Interviewer: The starting design is a nanobody against a gammaproteobacterial periplasmic protein annotated with a protein prenyltransferase domain.

The target sequence, possibly a single domain: MNYNKGKKDDAAYYFASVVKNYPKSPKAADAMYKVGVIMQDKGDTAKAKAVYQQVINKYPGTDGAKQAQKRLNAM

The starting binder: EVQLLESGGGEVQPGGSLRLSCAASGFTVSTAELSWYRQAPGKQREWVSVIFAADFTVYAESVKGRFTISRDNAKNTLYLQMSSLRAEDTAVYYCTSDWVPGSGPSPGKIYWGQGTLVTVKP

Co-folded model of the target and the binder:
Amino acid sequence: MNYNKGKKDDAAYYFASVVKNYPKSPKAADAMYKVGVIMQDKGDTAKAKAVYQQVINKYPGTDGAKQAQKRLNAM
Amino acid sequence: EVQLLESGGGEVQPGGSLRLSCAASGFTVSTAELSWYRQAPGKQREWVSVIFAADFTVYAESVKGRFTISRDNAKNTLYLQMSSLRAEDTAVYYCTSDWVPGSGPSPGKIYWGQGTLVTVKP
């Protein structure tokens, strides 16, 4: 069974739900940043980079955006 | 049974526009992570765009500003509006779903459509 893949997909589902249910919350930037991390861990590097850039663009000045920028700088 | 069915491909001149559709059945598109991928003959498949919850959209750099991903939850359909098309956009386009709503946490199963061909004439 692909236990670790299933757990990462579960986390992505829950973080997407945060963005859906609380799109203007301060937590939305953090949730979408973590989706980017999950995509990067899956090896979907192009999607991860694009997600990180979008967090920066949509949620400037948040902790999620700062973390996304750090990830992009290291890529 | 989960199914994704692409349509709307065809031949177009450079600079032209097409809208691709992906009709989904067996799940609700509103909570799914939905993507478009494309594959030119003899090339590796590449990611084009993704739409997340709350219509958070992300694009590959090669298509940004020219393509728009969207969905219509009432029609259970994903769209890709393509404009300013170029010869390098010629490919089979696939829609995908990474989550299956209503079944609880997904084990990471990805569903693919059959593809629709877009040809941008030289």

How does it sit?

Designer: Against a largely helical surface. Its CDR2 residues Phe52, Phe56 and Val58 cover the target's hydrophobic Met32, Val35, Ala50 and Val51, with framework Trp47 alongside. Binder Glu33 and Asp98 form salt bridges with target Lys47 and Lys42 respectively, and binder Trp99 rests against target Tyr13. Numbering runs sequentially along each chain, without an antibody scheme. All structures and binding effects here are computed, not measured.

Interviewer: Is changing binder Phe56 to Ile and Ser106 to Thr expected to increase affinity?

Designer: No, a decrease is expected. In CDR2, isoleucine reaches target Met39 but gives up the ring's contacts with Met32 and Gln54. In CDR3, threonine loses serine's light touch on target Gly6 and Asp9. Either change could be responsible.

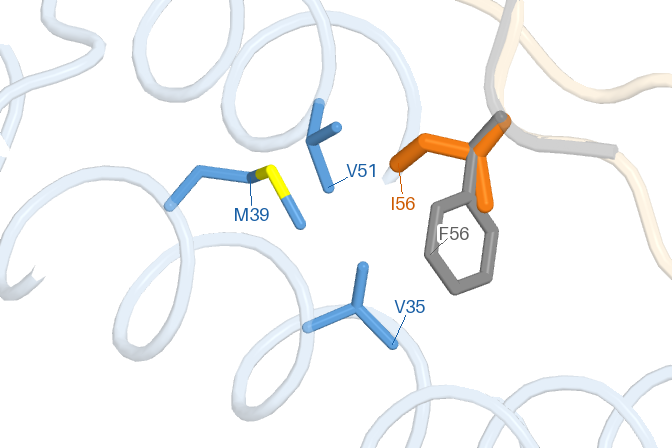
Phe56 to Ile near target Val35, Met39 and Val51, with the old side chain gray, the new orange and target residues blue. In every panel, a dashed line is a polar contact in that particular model; the text follows the consensus of the predictions, so the two can differ.

Interviewer: True or false: Thr31 to Arg with Ala54 to Gly strengthens binding.

Designer: True, predicted binding improves, and this becomes the working design. In CDR1, threonine had no steady partner, whereas arginine lies against target Tyr13 and hydrogen-bonds to it. Position 54 still grazes target Lys20. The pose also shifts, bringing binder Phe56 onto target Val19. Arginine plausibly helps, but neither change is isolated.

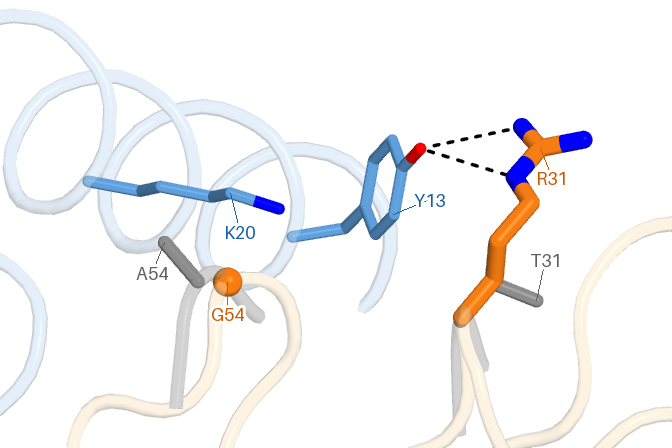
Thr31 to Arg and Ala54 to Gly, with target Tyr13 and Lys20.

Interviewer: What's the binding verdict on Ala53 to Gly?

Designer: Unfavorable: weaker predicted binding. This CDR2 alanine rests on target Tyr13, which glycine only skims, and binder Phe52 loses target Val51. The lost packing may outweigh gains elsewhere, including a salt bridge from binder Glu33 to target Lys42.

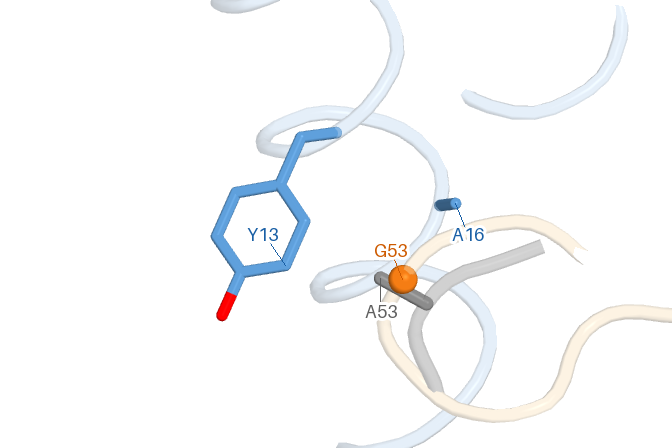
Ala53 to Gly, with target Tyr13 and Ala16.

Interviewer: Is Gly54 to Glu with Pro107 to Ala a gain-of-affinity pair?

Designer: No, it reduces predicted affinity, even though the CDR2 glutamate forms a salt bridge with target Lys20. Position 107 in CDR3 merely trades faint contacts, and binder Phe52 again loses target Val51. An added charge pair does not guarantee a net gain.

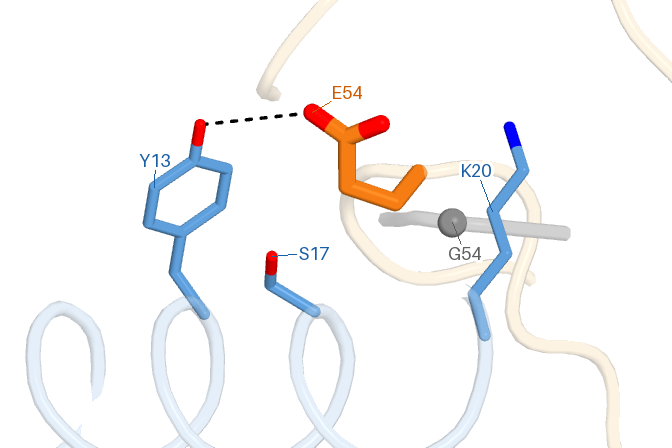
Gly54 to Glu, with target Tyr13, Ser17 and Lys20.

Interviewer: Is Lys109 to Val expected to increase affinity?

Designer: No real change is expected, so lysine stays. This CDR3 position goes from no lasting contact to brushing target Lys5. Binder Asp98 gains a salt bridge to that lysine, without evident benefit.

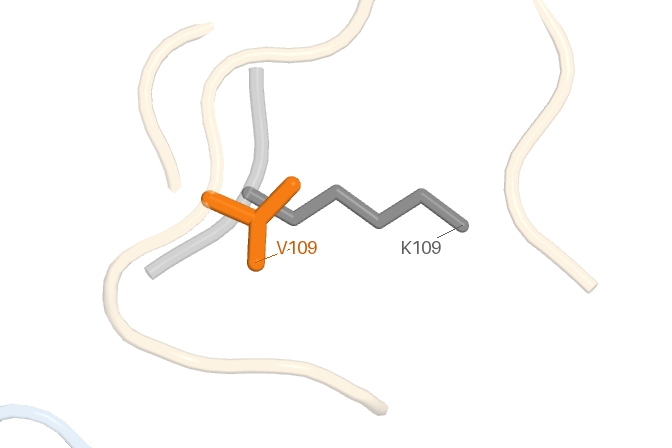
Lys109 to Val, with no target residue close enough to draw.

Interviewer: True or false: Arg31 to Phe with Pro105 to Leu strengthens binding.

Designer: False; modelled binding gets weaker. Phenylalanine still lies against target Tyr13 but cannot make arginine's hydrogen bond. Position 105 in CDR3 has no steady contact either way. The lost bond is a plausible cause, though replacing proline could also alter the loop.

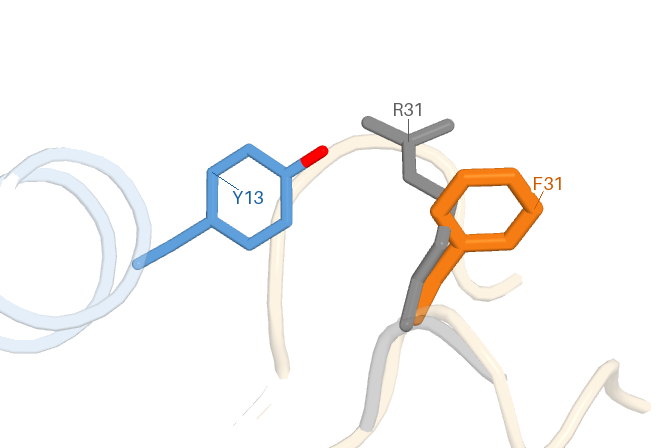
Arg31 to Phe, with target Tyr13.

Interviewer: What's the verdict on Phe52 to Arg with Phe56 to Leu?

Designer: Unfavorable: far weaker predicted binding. The two rings covered target Val19, Met32, Val35, Met39 and Val51. This variant cannot be placed reliably, so its contacts are unknown. Putting a charge on that hydrophobic patch while removing both rings is probably costly.

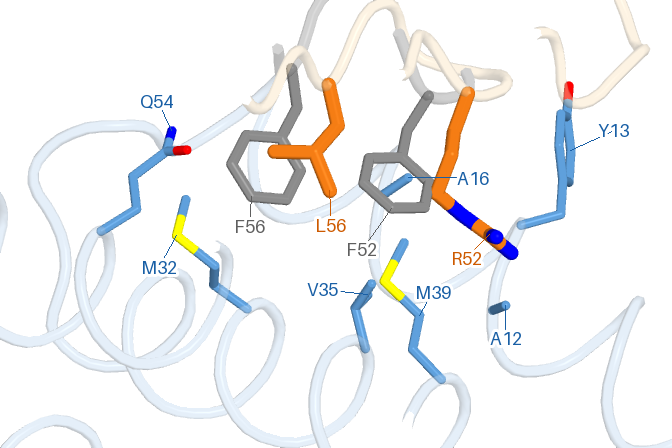
Phe52 to Arg and Phe56 to Leu, with target residues including Met32, Val35 and Met39.

Interviewer: Is Phe56 to Thr with Val58 to Leu a gain-of-affinity pair?

Designer: No, computed affinity falls sharply. Small, polar threonine gives up the ring's packing against target Val19, Met32 and Val35, while leucine keeps target Ala50 and Val51 and adds Gln54. The binder shifts, its Phe52 leaves target Met39, and its Thr57 loses a backbone hydrogen bond to target Gln54. I suspect the missing ring, though leucine may contribute.

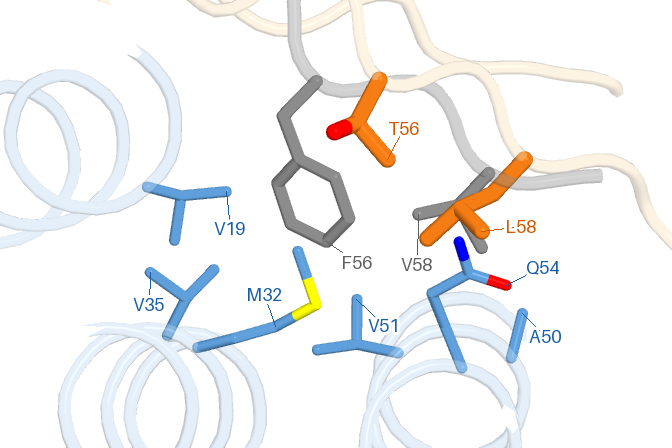
Phe56 to Thr and Val58 to Leu, with target Val19, Met32, Val35, Ala50, Val51 and Gln54.

Interviewer: Is Phe52 to Trp expected to increase affinity?

Designer: No, a large decrease is expected. Tryptophan keeps target Val35, Met39 and Val51 and adds Ala16, so the contacts don't explain it. Perhaps the larger ring fits less comfortably.

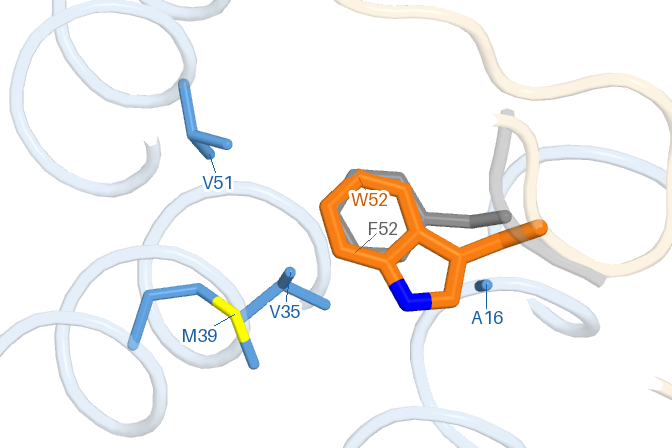
Phe52 to Trp, with target Ala16, Val35, Met39 and Val51.

Interviewer: True or false: Glu33 to Trp strengthens binding.

Designer: False; predicted binding weakens. This CDR1 position keeps target Met39 and gains Ala12, Val35 and Ile38, but its salt bridge to target Lys47 disappears and the pose moves. Extra hydrophobic contact apparently cannot replace that charge pairing.

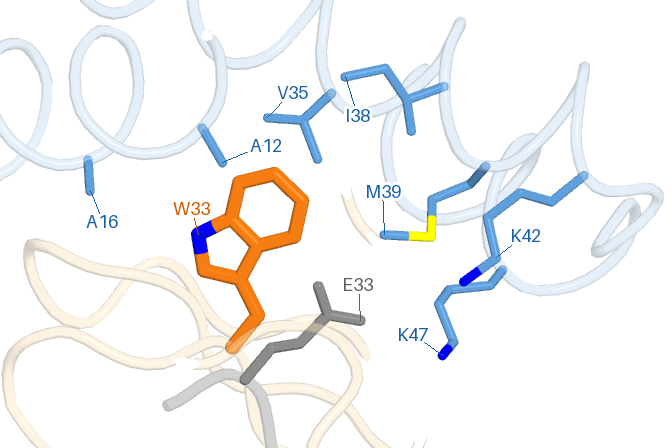
Glu33 to Trp, with target residues including Ala12, Val35, Ile38, Met39 and Lys47.

Interviewer: What's the verdict on Gly108 to Glu?

Designer: Indifferent: no real change in predicted binding, so glycine stays. Either residue at this CDR3 position only grazes target Lys5, and the added acid forms no salt bridge.

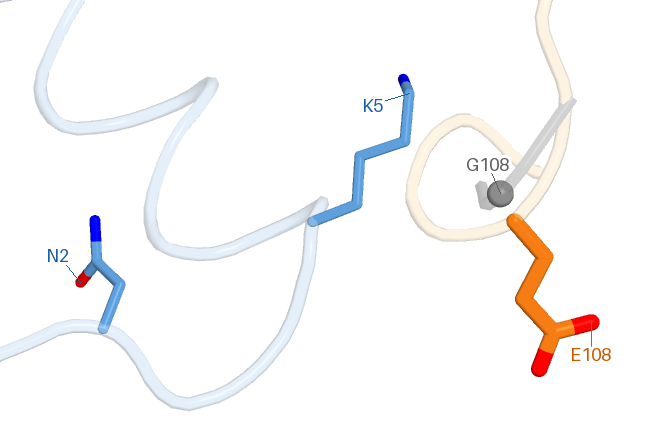
Gly108 to Glu, with target Asn2 and Lys5.

Interviewer: Is Ala53 to Gly with Ile110 to Thr a gain-of-affinity pair?

Designer: Yes, predicted affinity improves, and both enter the working design. In CDR3, threonine hydrogen-bonds to target Lys5, where isoleucine had no stable contact. Binder Asp98 and Glu33 gain salt bridges to target Lys5 and Lys42 respectively, though glycine gives up target Tyr13 and binder Phe56 leaves target Val19. Since Ala53 to Gly alone was unfavorable, threonine probably supplies the benefit.

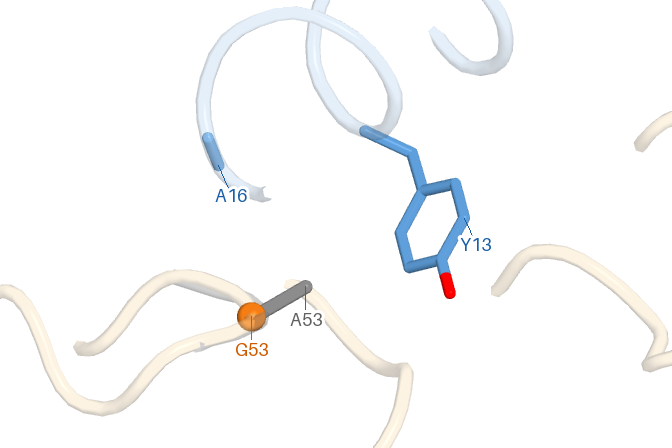
Ala53 to Gly, with target Tyr13 and Ala16.

Interviewer: Is Gly108 to Ala expected to increase affinity?

Designer: No, a large decrease is expected. Glycine now lies lightly along target Asn2, Lys5, Gly6 and Asp9, while alanine brushes only Asn2. Binder Ser106 also loses its contact with target Gly6 and its hydrogen bonds to Asp9 and Asp10. In this working design, the loop seems to need glycine's small size or backbone freedom.

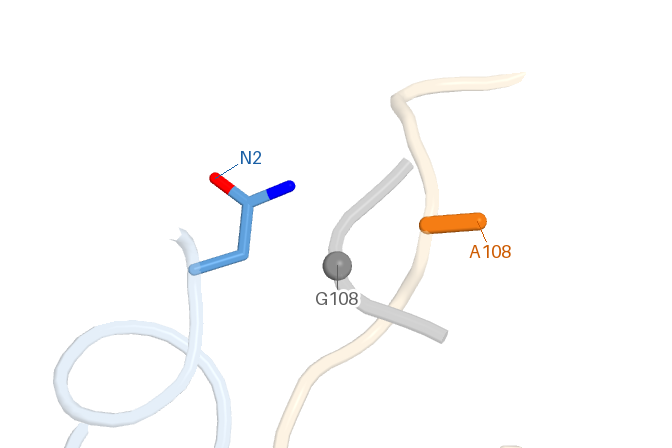
Gly108 to Ala, with target Asn2.

Interviewer: True or false: Asp98 to Arg strengthens binding.

Designer: False; modelled binding gets much weaker. This CDR3 aspartate pairs with target Lys5, despite sitting near the target's negative Asp9. Arginine forfeits that bridge and lies against the target's positive Lys42, while binder Ser106 loses its hold. The charge reversal probably unsettles the loop.

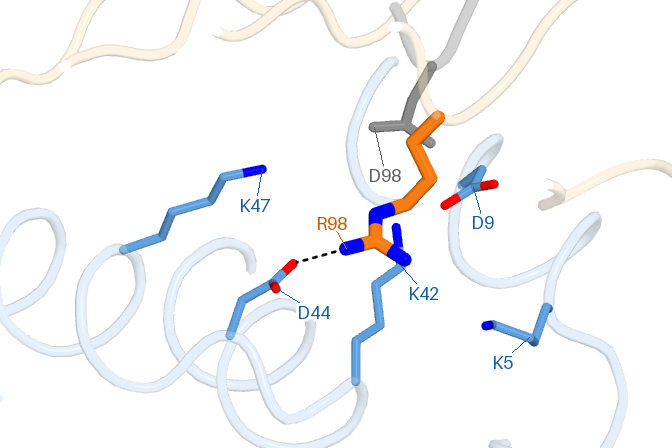
Asp98 to Arg, with target Lys5, Asp9, Lys42, Asp44 and Lys47.

Interviewer: What's the verdict on Lys109 to Val in this working design?

Designer: Favorable: stronger predicted binding, and valine is kept. Lysine skimmed target Lys5 and Asp9, and valine skims Met1 and Lys5, which explains little. The same change made no difference earlier, so removing a positive charge may help only once the loop sits near target Lys5.

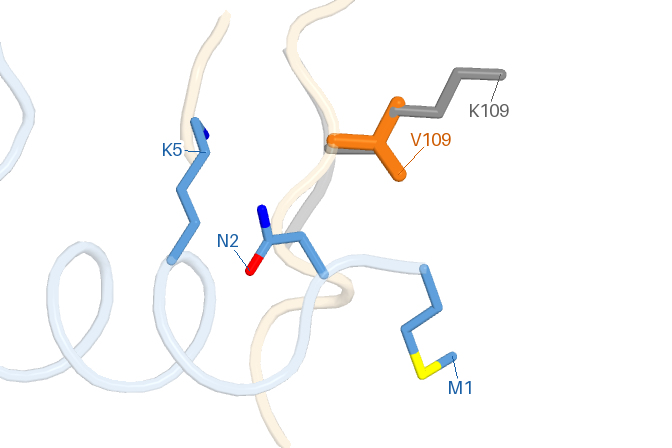
Lys109 to Val, with target Met1, Asn2 and Lys5.

Interviewer: Is Ser106 to Lys a gain-of-affinity substitution?

Designer: No, it greatly reduces predicted affinity. Serine nestles against target Gly6 and makes a backbone hydrogen bond with Asp10. Lysine keeps neither contact, suggesting that a long, charged side chain cannot fit so close to the helix.

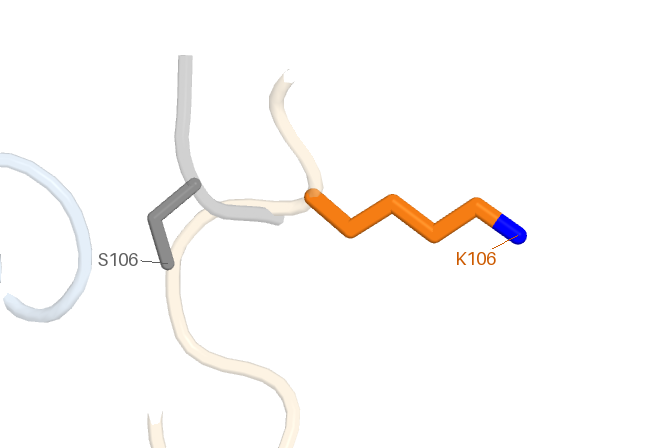
Ser106 to Lys, with no target residue close enough to draw.

Interviewer: Is Ser35 to Trp expected to increase affinity?

Designer: No, a large decrease is expected. This CDR1 serine hydrogen-bonds to target Lys47. With tryptophan, no trustworthy arrangement of the complex emerges, so crowding at a small polar site is only an inference.

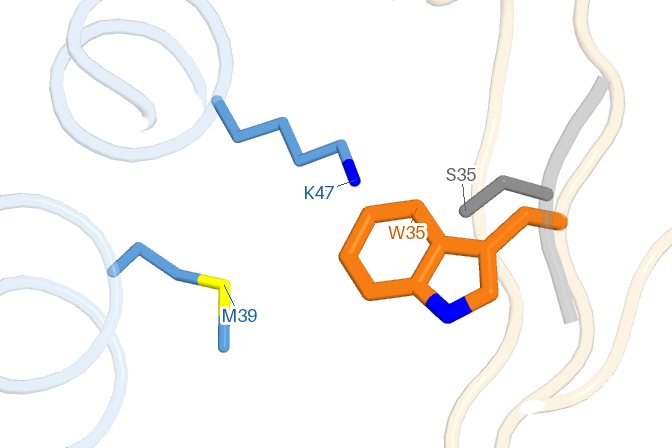
Ser35 to Trp, with target Met39 and Lys47.

Interviewer: True or false: Gly108 to Glu with Val109 to Gly strengthens binding.

Designer: False; predicted binding gets far weaker. Both positions lose their light contacts near the start of the target chain, and binder Ser106 lets go of target Gly6 and Asp10. Glutamate was tolerated earlier, when position 108 lay along less of the target. It may no longer fit, although losing valine could also matter.

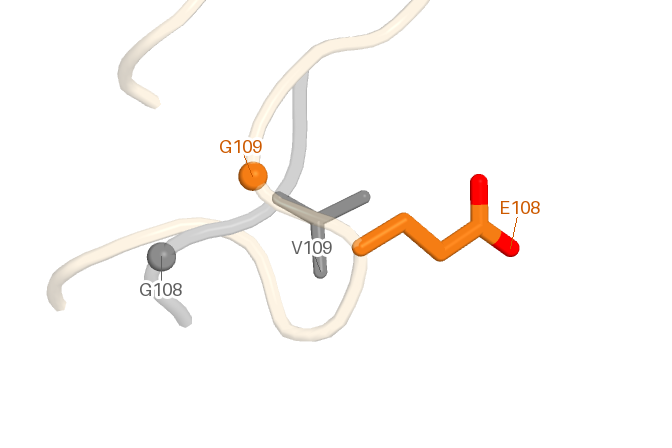
Gly108 to Glu and Val109 to Gly, with no target residue close enough to draw.

Interviewer: What's the verdict on Arg31 to Phe with Gly108 to Thr?

Designer: Unfavorable: much weaker computed binding. Phenylalanine stays against target Tyr13 without the hydrogen bond, and threonine loses glycine's light contacts. The pose shifts, separating binder Glu33 from target Lys42 and binder Phe56 from target Val35. Both changes may contribute.

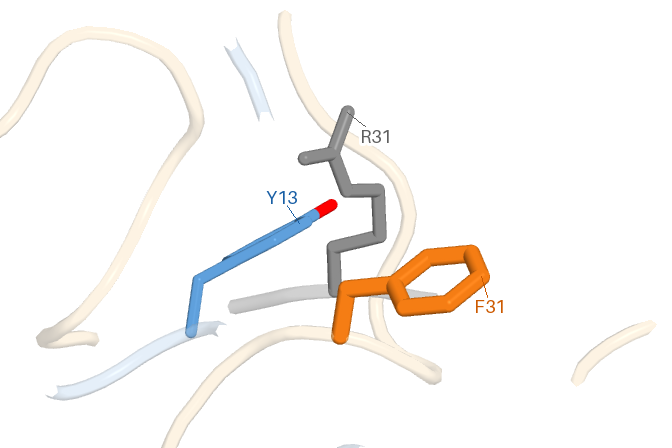
Arg31 to Phe, with target Tyr13.

Interviewer: Which design comes out best overall?

Designer: The one carrying Thr31 to Arg, Ala53 to Gly, Ala54 to Gly, Lys109 to Val and Ile110 to Thr. It is predicted to bind far better than the start, with a confidently modelled interface.

Its sequence: EVQLLESGGGEVQPGGSLRLSCAASGFTVSRAELSWYRQAPGKQREWVSVIFGGDFTVYAESVKGRFTISRDNAKNTLYLQMSSLRAEDTAVYYCTSDWVPGSGPSPGVTYWGQGTLVTVKP

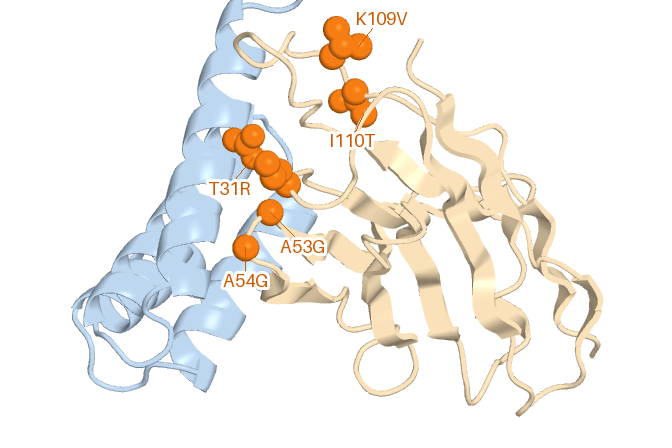
The whole final complex, with the target pale blue, the binder pale orange and side chains that differ from the start as orange spheres.

Interviewer: What does this target want from a binder?

Designer: The predictions favor a hydrophobic center with polar anchors around it. Binder Phe52 and Phe56 cover the patch around target Met32, Val35 and Met39. Beside them, binder Trp47 and Val58 meet the helix bearing target Ala50, and the binder's Thr57 backbone bonds to target Gln54.

Around that center, they favor acidic binder residues at 33 and 98 facing target Lys5, Lys42 and Lys47, with a small hydrogen-bonding serine at 35. Target Tyr13 suits binder Trp99 and Arg31, the arginine offering both packing and a hydrogen bond. CDR3 does best lying close to the start of the target chain, with small Ser106 and Gly108, uncharged Val109 and hydrogen-bonding Thr110.

The predictions argue against tryptophan at binder positions 33, 35 or 52, positive residues at 98 or 106, and any side chain at 108 once that loop is seated. Replacing Phe56 or Arg31 also looks unfavorable, though that evidence comes only from paired changes.